The target here is an IS6 family transposase from a Thermoplasmatales archaeon, and the chain shown may be only one domain of it. The binder is a minibinder of 85 residues, folded as two long helices joined by a loop. Both chains are numbered sequentially.

Target sequence: MLRSLVTKLSRQWYHKLARLFTNSKKYRRCIAIDETKIKIGNKWHYIWAAIDIETWEILGIMVTDWRTSIDVIKFVRSFLPYCENKSLIKIDRAPWYKWALQRMGLQYEHETFGERNAIEGWFDILKARLEKFWKHFPSNASKESVKRRVTAFVVIYNLEVRIS

Starting binder sequence: SKRLRRKIRDAVEFVKEMLQEMIEDMKEFVKEVEEEKEKNPSISEEDVEEAIEEAQSFFASLADELLDFLARVVKKLLRKMKAEQ

Predicted complex (target, then binder):
Amino acid sequence: MLRSLVTKLSRQWYHKLARLFTNSKKYRRCIAIDETKIKIGNKWHYIWAAIDIETWEILGIMVTDWRTSIDVIKFVRSFLPYCENKSLIKIDRAPWYKWALQRMGLQYEHETFGERNAIEGWFDILKARLEKFWKHFPSNASKESVKRRVTAFVVIYNLEVRIS
Amino acid sequence: SKRLRRKIRDAVEFVKEMLQEMIEDMKEFVKEVEEEKEKNPSISEEDVEEAIEEAQSFFASLADELLDFLARVVKKLLRKMKAEQ
Repeated sequence: MLRSLVTKLSRQWYHKLARLFTNSKKYRRCIAIDETKIKIGNKWHYIWAAIDIETWEILGIMVTDWRTSIDVIKFVRSFLPYCENKSLIKIDRAPWYKWALQRMGLQYEHETFGERNAIEGWFDILKARLEKFWKHFPSNASKESVKRRVTAFVVIYNLEVRIS
Repeated sequence: SKRLRRKIRDAVEFVKEMLQEMIEDMKEFVKEVEEEKEKNPSISEEDVEEAIEEAQSFFASLADELLDFLARVVKKLLRKMKAEQ
């Protein structure tokens, strides 16, 4: 009973922060995309992130149950509105990227060691921060709820990046 | 430089406004929990205390995130100001 009030409070705050998410549309030479696996309650999810490797802004977040080429297409479509151009896409060697990017007419290359380390570091920070709030997370949280929470932290991160 | 000082001021004001809203929402939360206890006699004082503690823990964690953000921003901007001299 009272747990639902606590959940409502936290949900309202994540929604408030996530609504501040915004990106300017501009020329973006190169965007890295990657995903990480995270367990929320008893269920595994994949969190996808797109990062502009020249500005270090996060351009998009998506949460899925699987890692498929269709998921790549959906994700790329979600952040392309922030790009004036067909940006070069940086990926790892996972099998779900190549066909999707080719179908969309996008050029791609494999991440450098430094680019991969930066993206993995960002995911590590995200996971650590999400663990602070797991106890307030319903056991069957929706992908939209997870996306909202991740987006809230991305807003704070993007504010920091843009100030520098 | 005045531009960098303004950026610091803006970051401080953003965090200040968020913390003020947290205080206000915490007050409203306590009121809501007490009203729910009044409606439902099966809710104990211990249940109320646990809910308040969970809300405080949530807000403490969120405040830590905002204060860490502010510390990093101020440190970075002060370095830029020193480099411009």

In the starting model, the binder lay against two stretches of the target that are far apart in sequence: a helix near the start of the chain (Leu2 to Leu20) and a helix near its end (Arg148 to Ile163). The loop around the target's Phe133 bordered the same site. Binder helix 1 placed Phe29 on the target's Leu5, Val6 and Leu9, Glu21 and Asp25 by Trp13, and Phe14 on Leu159. Binder helix 2 placed Phe58, Phe59 and Leu62 on Trp13, and Leu66 and Phe69 on Ile156. Charged side chains worked around these nonpolar contacts, with Glu65 pairing with Arg129 and Arg72 with Glu160.

Neither the structures nor the outcomes below were measured: each verdict on binding is a calculation, resting on how a structure prediction model judged the interface. Each variant was compared with the running best, and replaced it only if it was predicted to bind better.

The first variant carried the substitution Ser61Phe. Ser61 sat on binder helix 2, where it touched the target's Phe133. Bottom line on Ser61Phe: predicted poorer binding. The new ring reached more of the target than serine had, lying against Arg129, Leu130, Phe133 and Arg149. The contacts alone do not explain the loss, a reminder that a longer contact list is not always a better interface.

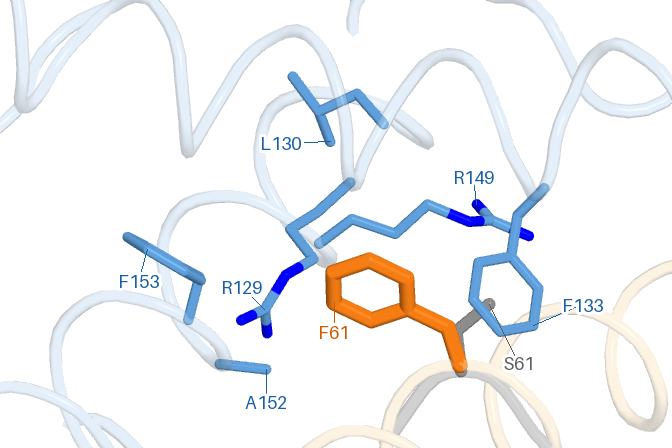
Ser61Phe, with the old side chain in gray, the new one in orange and target residues, including Arg129, Leu130, Phe133 and Arg149, in blue. In every panel, a dashed line is a polar contact in that particular model; the text follows the consensus of the predictions, so the two can differ.

The second variant, again built on the starting design, was Leu66Ala. Leu66, on helix 2, packed against the target's Ile156. If the binder is given Leu66Ala, it will likely bind the target worse. Alanine kept no steady contact with the target. The probable reason is size: the shorter side chain left Ile156 without its nonpolar partner.

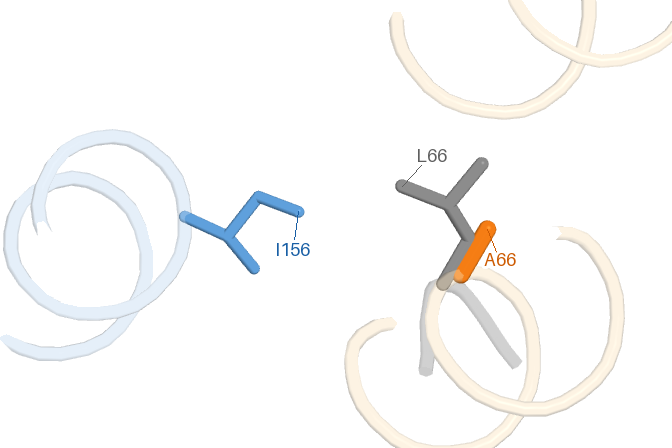
Leu66Ala, shown with the target's Ile156.

Next came a double variant, Phe14Val/Lys76Gln. Phe14, on helix 1, lay on the target's Leu159, while Lys76, on helix 2, touched Ser164 at the far end of the site. In this model, Phe14Val/Lys76Gln appeared to leave the binder far worse at binding the target. Val14 held no steady contact, whereas Gln76 formed a hydrogen bond to Ser164. The loss of the large aromatic side chain at 14 is the likelier cause, though the two substitutions were not separated.

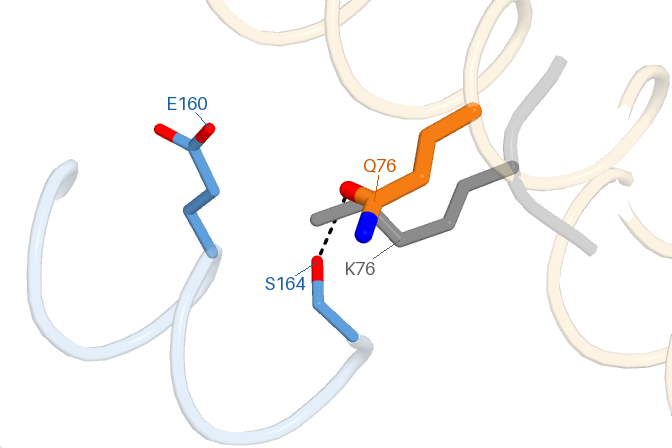
Lys76Gln, from the double variant, shown with the target's Glu160 and Ser164.

The fourth variant was Glu21Trp. Glu21, on helix 1, packed on the target's Trp13 and formed a salt bridge with its Lys16. Bottom line on Glu21Trp: predicted poorer binding. Trp21 still packed on both residues, but an uncharged ring cannot pair with the positive charge of Lys16, and that lost attraction probably mattered.

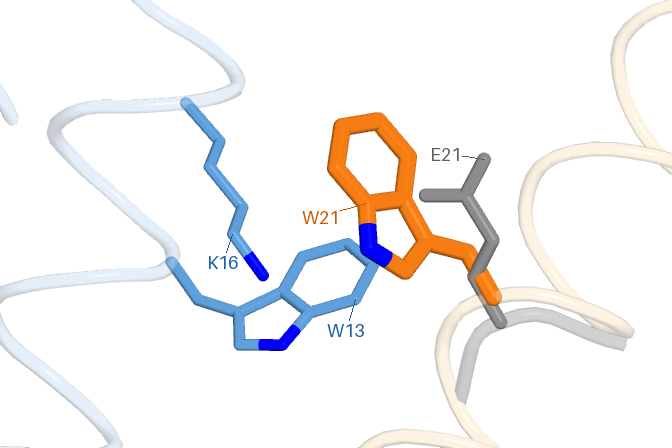
Glu21Trp, shown with the target's Trp13 and Lys16.

Ser61Phe then returned alongside a second substitution, as Ser61Phe/Glu65Leu. In the running best, still the starting design, Ser61 touched Phe133, and Glu65, one helical turn further on, formed a salt bridge with Arg129. If the binder is given Ser61Phe/Glu65Leu, it will likely bind the target better. Phe61 packed on Arg129, Leu130 and Arg149, and Leu65 on Arg129, Ala152, Phe153 and Ile156. Nearby, Ser57 gained hydrogen bonds to Arg149 and to the backbone of Phe133. A nonpolar side chain at 65 suits Ala152, Phe153 and Ile156, which may have outweighed the lost salt bridge. Since Ser61Phe alone was predicted to be worse, the gain depended on Glu65Leu or on the pairing; Glu65Leu was not tried alone. Both substitutions were carried forward.

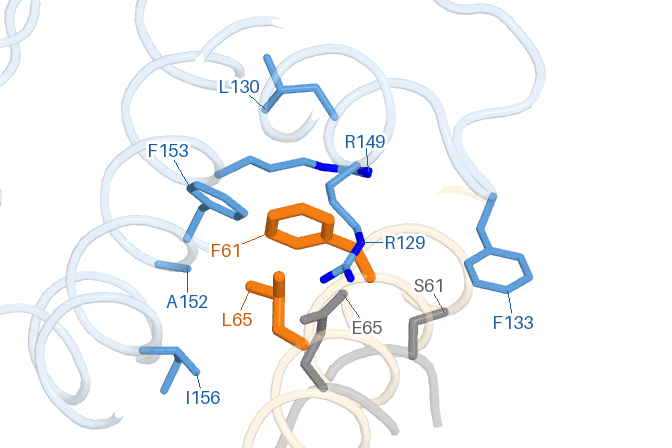
Ser61Phe/Glu65Leu, shown with target residues including Arg129, Arg149, Ala152, Phe153 and Ile156.

The following variant added Ala55Ile to that new running best. Ala55, on helix 2, came only just within reach of the target's Leu9. In this model, Ala55Ile appeared to leave the binder better at binding the target. Ile55 packed on both Val6 and Leu9, and the likely reason is simple: a larger nonpolar side chain covered more of a nonpolar surface. Ile55 joined Phe61 and Leu65 in the running best.

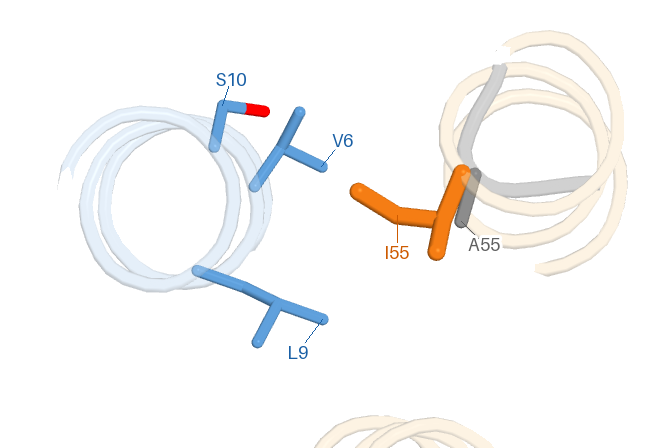
Ala55Ile, shown with the target's Val6, Leu9 and Ser10.

Glu21Asp/Arg72Gln came next. Glu21 still packed on Trp13 and paired with Lys16. Arg72, on helix 2, packed on and paired with the target's Glu160, but also sat close to Arg129, a like charge. Bottom line on Glu21Asp/Arg72Gln: predicted binding about unchanged. Asp21 kept both the packing and the salt bridge, so the negative charge survived the shorter side chain. Gln72 still packed on Glu160 but lost the charge pairing; losing the nearby repulsion as well may have balanced that out.

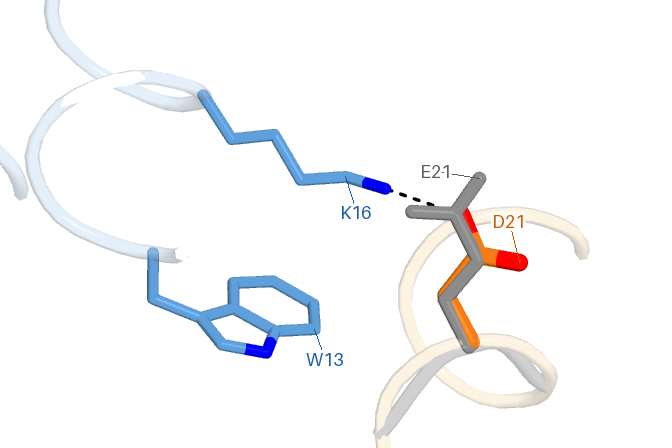
Glu21Asp, from the double variant, shown with the target's Trp13 and Lys16.

The next variant was Phe14Glu/Asp25Glu, both on helix 1. Phe14 now lay against the target's Leu20 and Leu159, while Asp25 packed on Leu9 and hydrogen-bonded to Trp13. If the binder is given Phe14Glu/Asp25Glu, it will likely bind the target far worse. Glu25 kept the old contacts and added packing on Trp13 and a salt bridge with Lys16. Glu14 was left with only a marginal contact to Leu20. A charged group facing two leucines is the likelier culprit, although the pair was tested only together.

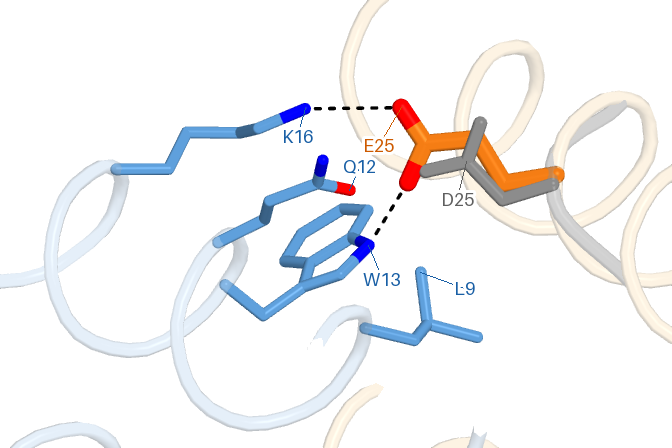
Asp25Glu, from the double variant, shown with the target's Leu9, Gln12, Trp13 and Lys16.

Phe29Tyr followed, a change that adds a single hydroxyl group. Phe29, near the middle of the interface on helix 1, packed on the target's Leu5, Val6 and Leu9. In this model, Phe29Tyr appeared to leave the binder worse at binding the target. Tyr29 touched the same three residues, so the difference may lie in placing a polar group against an entirely nonpolar surface. Ser57 also lost its hydrogen bond to the backbone of Phe133.

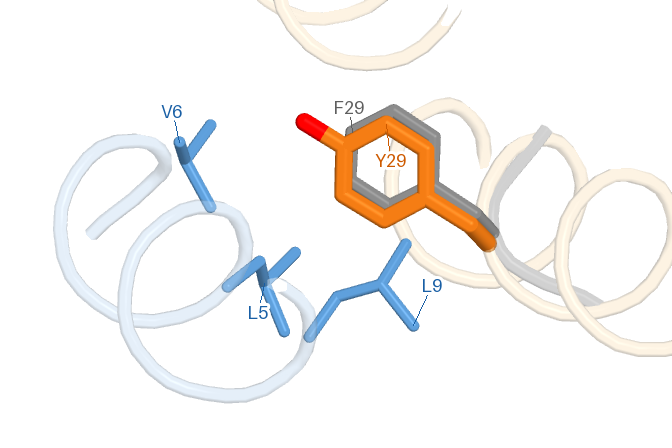
Phe29Tyr, shown with the target's Leu5, Val6 and Leu9.

The same position changed again in Phe29Gln/Asp68Ala. Phe29 had its three nonpolar partners, and Asp68, on helix 2, formed a salt bridge with the target's Arg129. Bottom line on Phe29Gln/Asp68Ala: predicted binding far poorer. Gln29 kept only Leu9, and Ala68 lost the salt bridge. Either loss could contribute, and the variant does not divide the blame. A polar, non-aromatic side chain is, however, a poor match for Leu5, Val6 and Leu9.

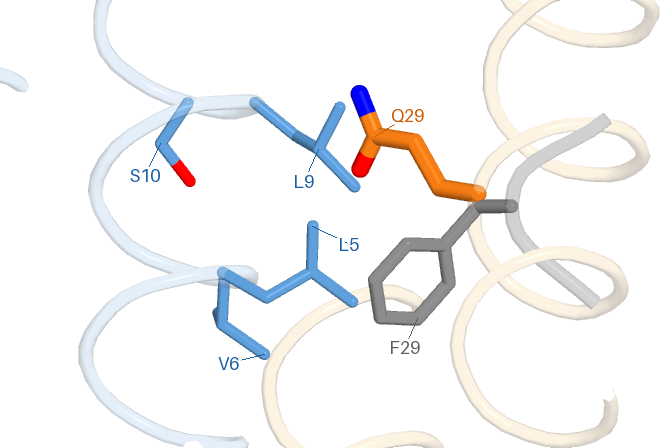
Phe29Gln, from the double variant, shown with the target's Leu5, Val6, Leu9 and Ser10.

Lys7Thr tested the edge of the site. Lys7, near the start of helix 1, was by now only marginally in contact with the target's Ile163. If the binder is given Lys7Thr, it will likely bind the target about as well as before. Thr7 did pack on Ile163, but this was probably too small a change at the periphery to shift the prediction.

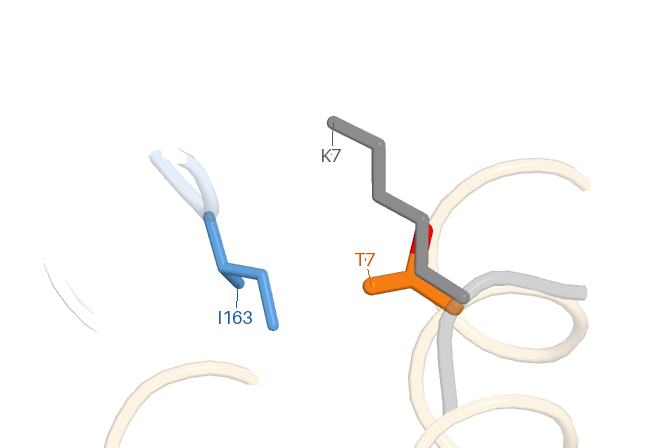
Lys7Thr, shown with the target's Ile163.

Asp25Ile/Glu54Tyr altered one residue on each helix. Asp25 packed on Leu9 and hydrogen-bonded to Trp13; Glu54 packed on Val6 and formed a salt bridge with the target's Arg3. In this model, Asp25Ile/Glu54Tyr appeared to leave the binder far worse at binding the target. Ile25 packed on Leu9 and Trp13, and Tyr54 on Val6 and Pro138, with a new hydrogen bond to Ser145. The probable cost was polar, since the hydrogen bond to Trp13 and the charge pairing with Arg3 both went, but their separate shares are unknown.

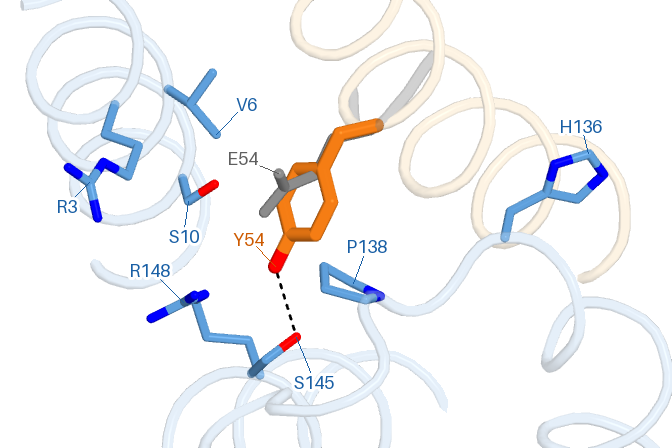
Glu54Tyr, from the double variant, shown with target residues including Arg3, Val6, Pro138 and Ser145.

Lys16Arg/Met26Phe changed two binder residues on helix 1, neither of which had a steady contact with the target. Bottom line on Lys16Arg/Met26Phe: predicted binding about unchanged. Arg16 and Phe26 made no steady contact either, which fits the flat result.

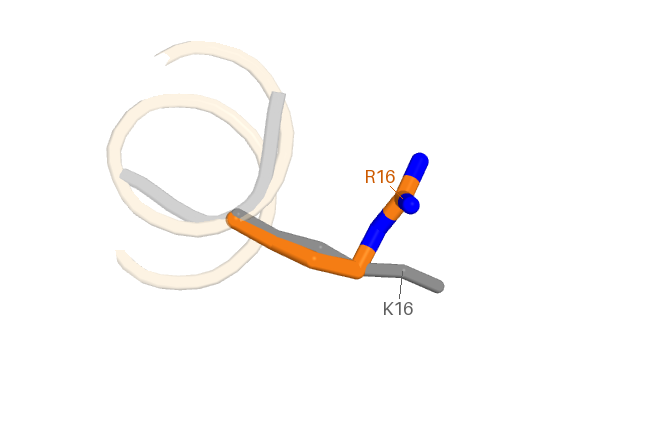
Lys16Arg, from the double variant, with no target residue close enough to be drawn.

Ala60Phe placed a large ring on helix 2, where Ala60 already packed on the target's Phe133. If the binder is given Ala60Phe, it will likely bind the target about equally well. Phe60 packed on Phe133 too, and on nothing else, so the extra bulk seems to have found no new partner.

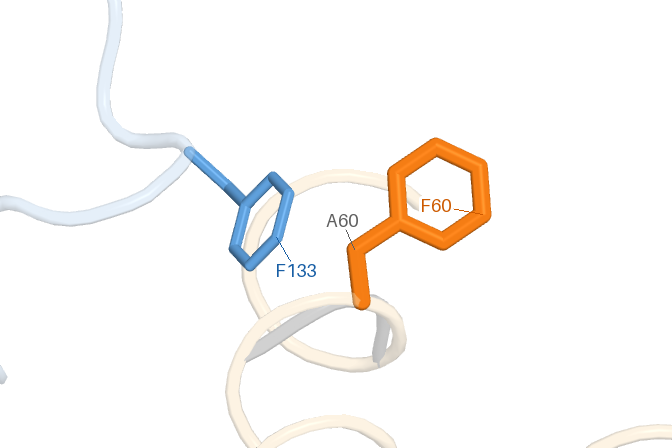
Ala60Phe, shown with the target's Phe133.

Ser57Arg was the last variant. Ser57, on helix 2, hydrogen-bonded to Arg149 and to the backbone of Phe133. In this model, Ser57Arg appeared to leave the binder worse at binding the target. Arg57 packed on Phe133 and Trp134 instead, and both hydrogen bonds were gone. Putting a positive charge in a region that already holds the target's Arg149 may also have been unfavorable.

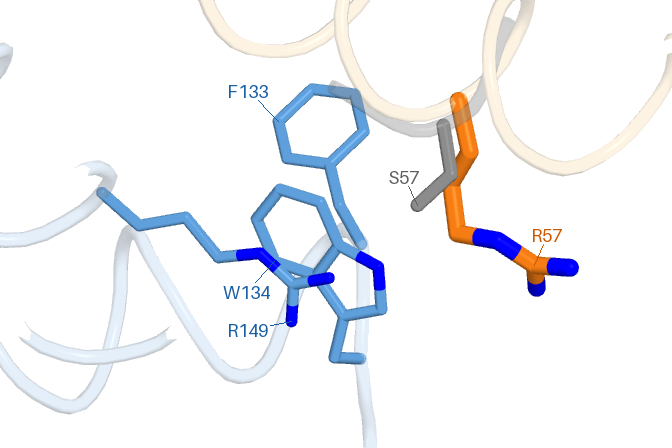
Ser57Arg, shown with the target's Phe133, Trp134 and Arg149.

The overall best was therefore the starting design with Ala55Ile, Ser61Phe and Glu65Leu, predicted to bind far better than the start.

Final binder sequence: SKRLRRKIRDAVEFVKEMLQEMIEDMKEFVKEVEEEKEKNPSISEEDVEEAIEEIQSFFAFLADLLLDFLARVVKKLLRKMKAEQ

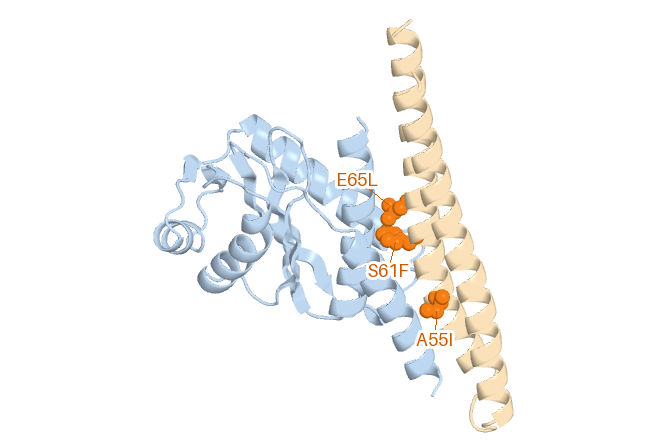
The whole final complex, with the target in pale blue, the binder in pale orange and the side chains that differ from the start as orange spheres.

Taken together, the predictions favor a binder that covers this target's nonpolar surface and places charge only where it has a partner. On helix 1, position 29 carries much of the interface and favors phenylalanine against Leu5, Val6 and Leu9; even the added hydroxyl of tyrosine was predicted to cost binding. Position 14 probably needs a large nonpolar side chain by Leu20 and Leu159, though both of its substitutions were tested in pairs. Position 21 favors an acid beside Trp13 and Lys16, with aspartate apparently able to stand in for glutamate.

On helix 2, position 55 favors isoleucine over alanine against Val6 and Leu9, and position 66 favors leucine over alanine against Ile156. Phenylalanine at 61 is favored together with leucine at 65, not on its own. Position 57 favors a small polar side chain that can hydrogen-bond near Phe133 and Arg149. Acids at 25, 54 and 68 have polar or charged partners in Trp13, Arg3 and Arg129, but their individual worth remains unsettled. Positions 7 and 60, and 16 with 26, tolerated the changes tried. What the predictions advise against is trimming nonpolar side chains that fill the site, turning polar or charged groups toward its leucines, and giving up a charge pairing without nonpolar contact to replace it.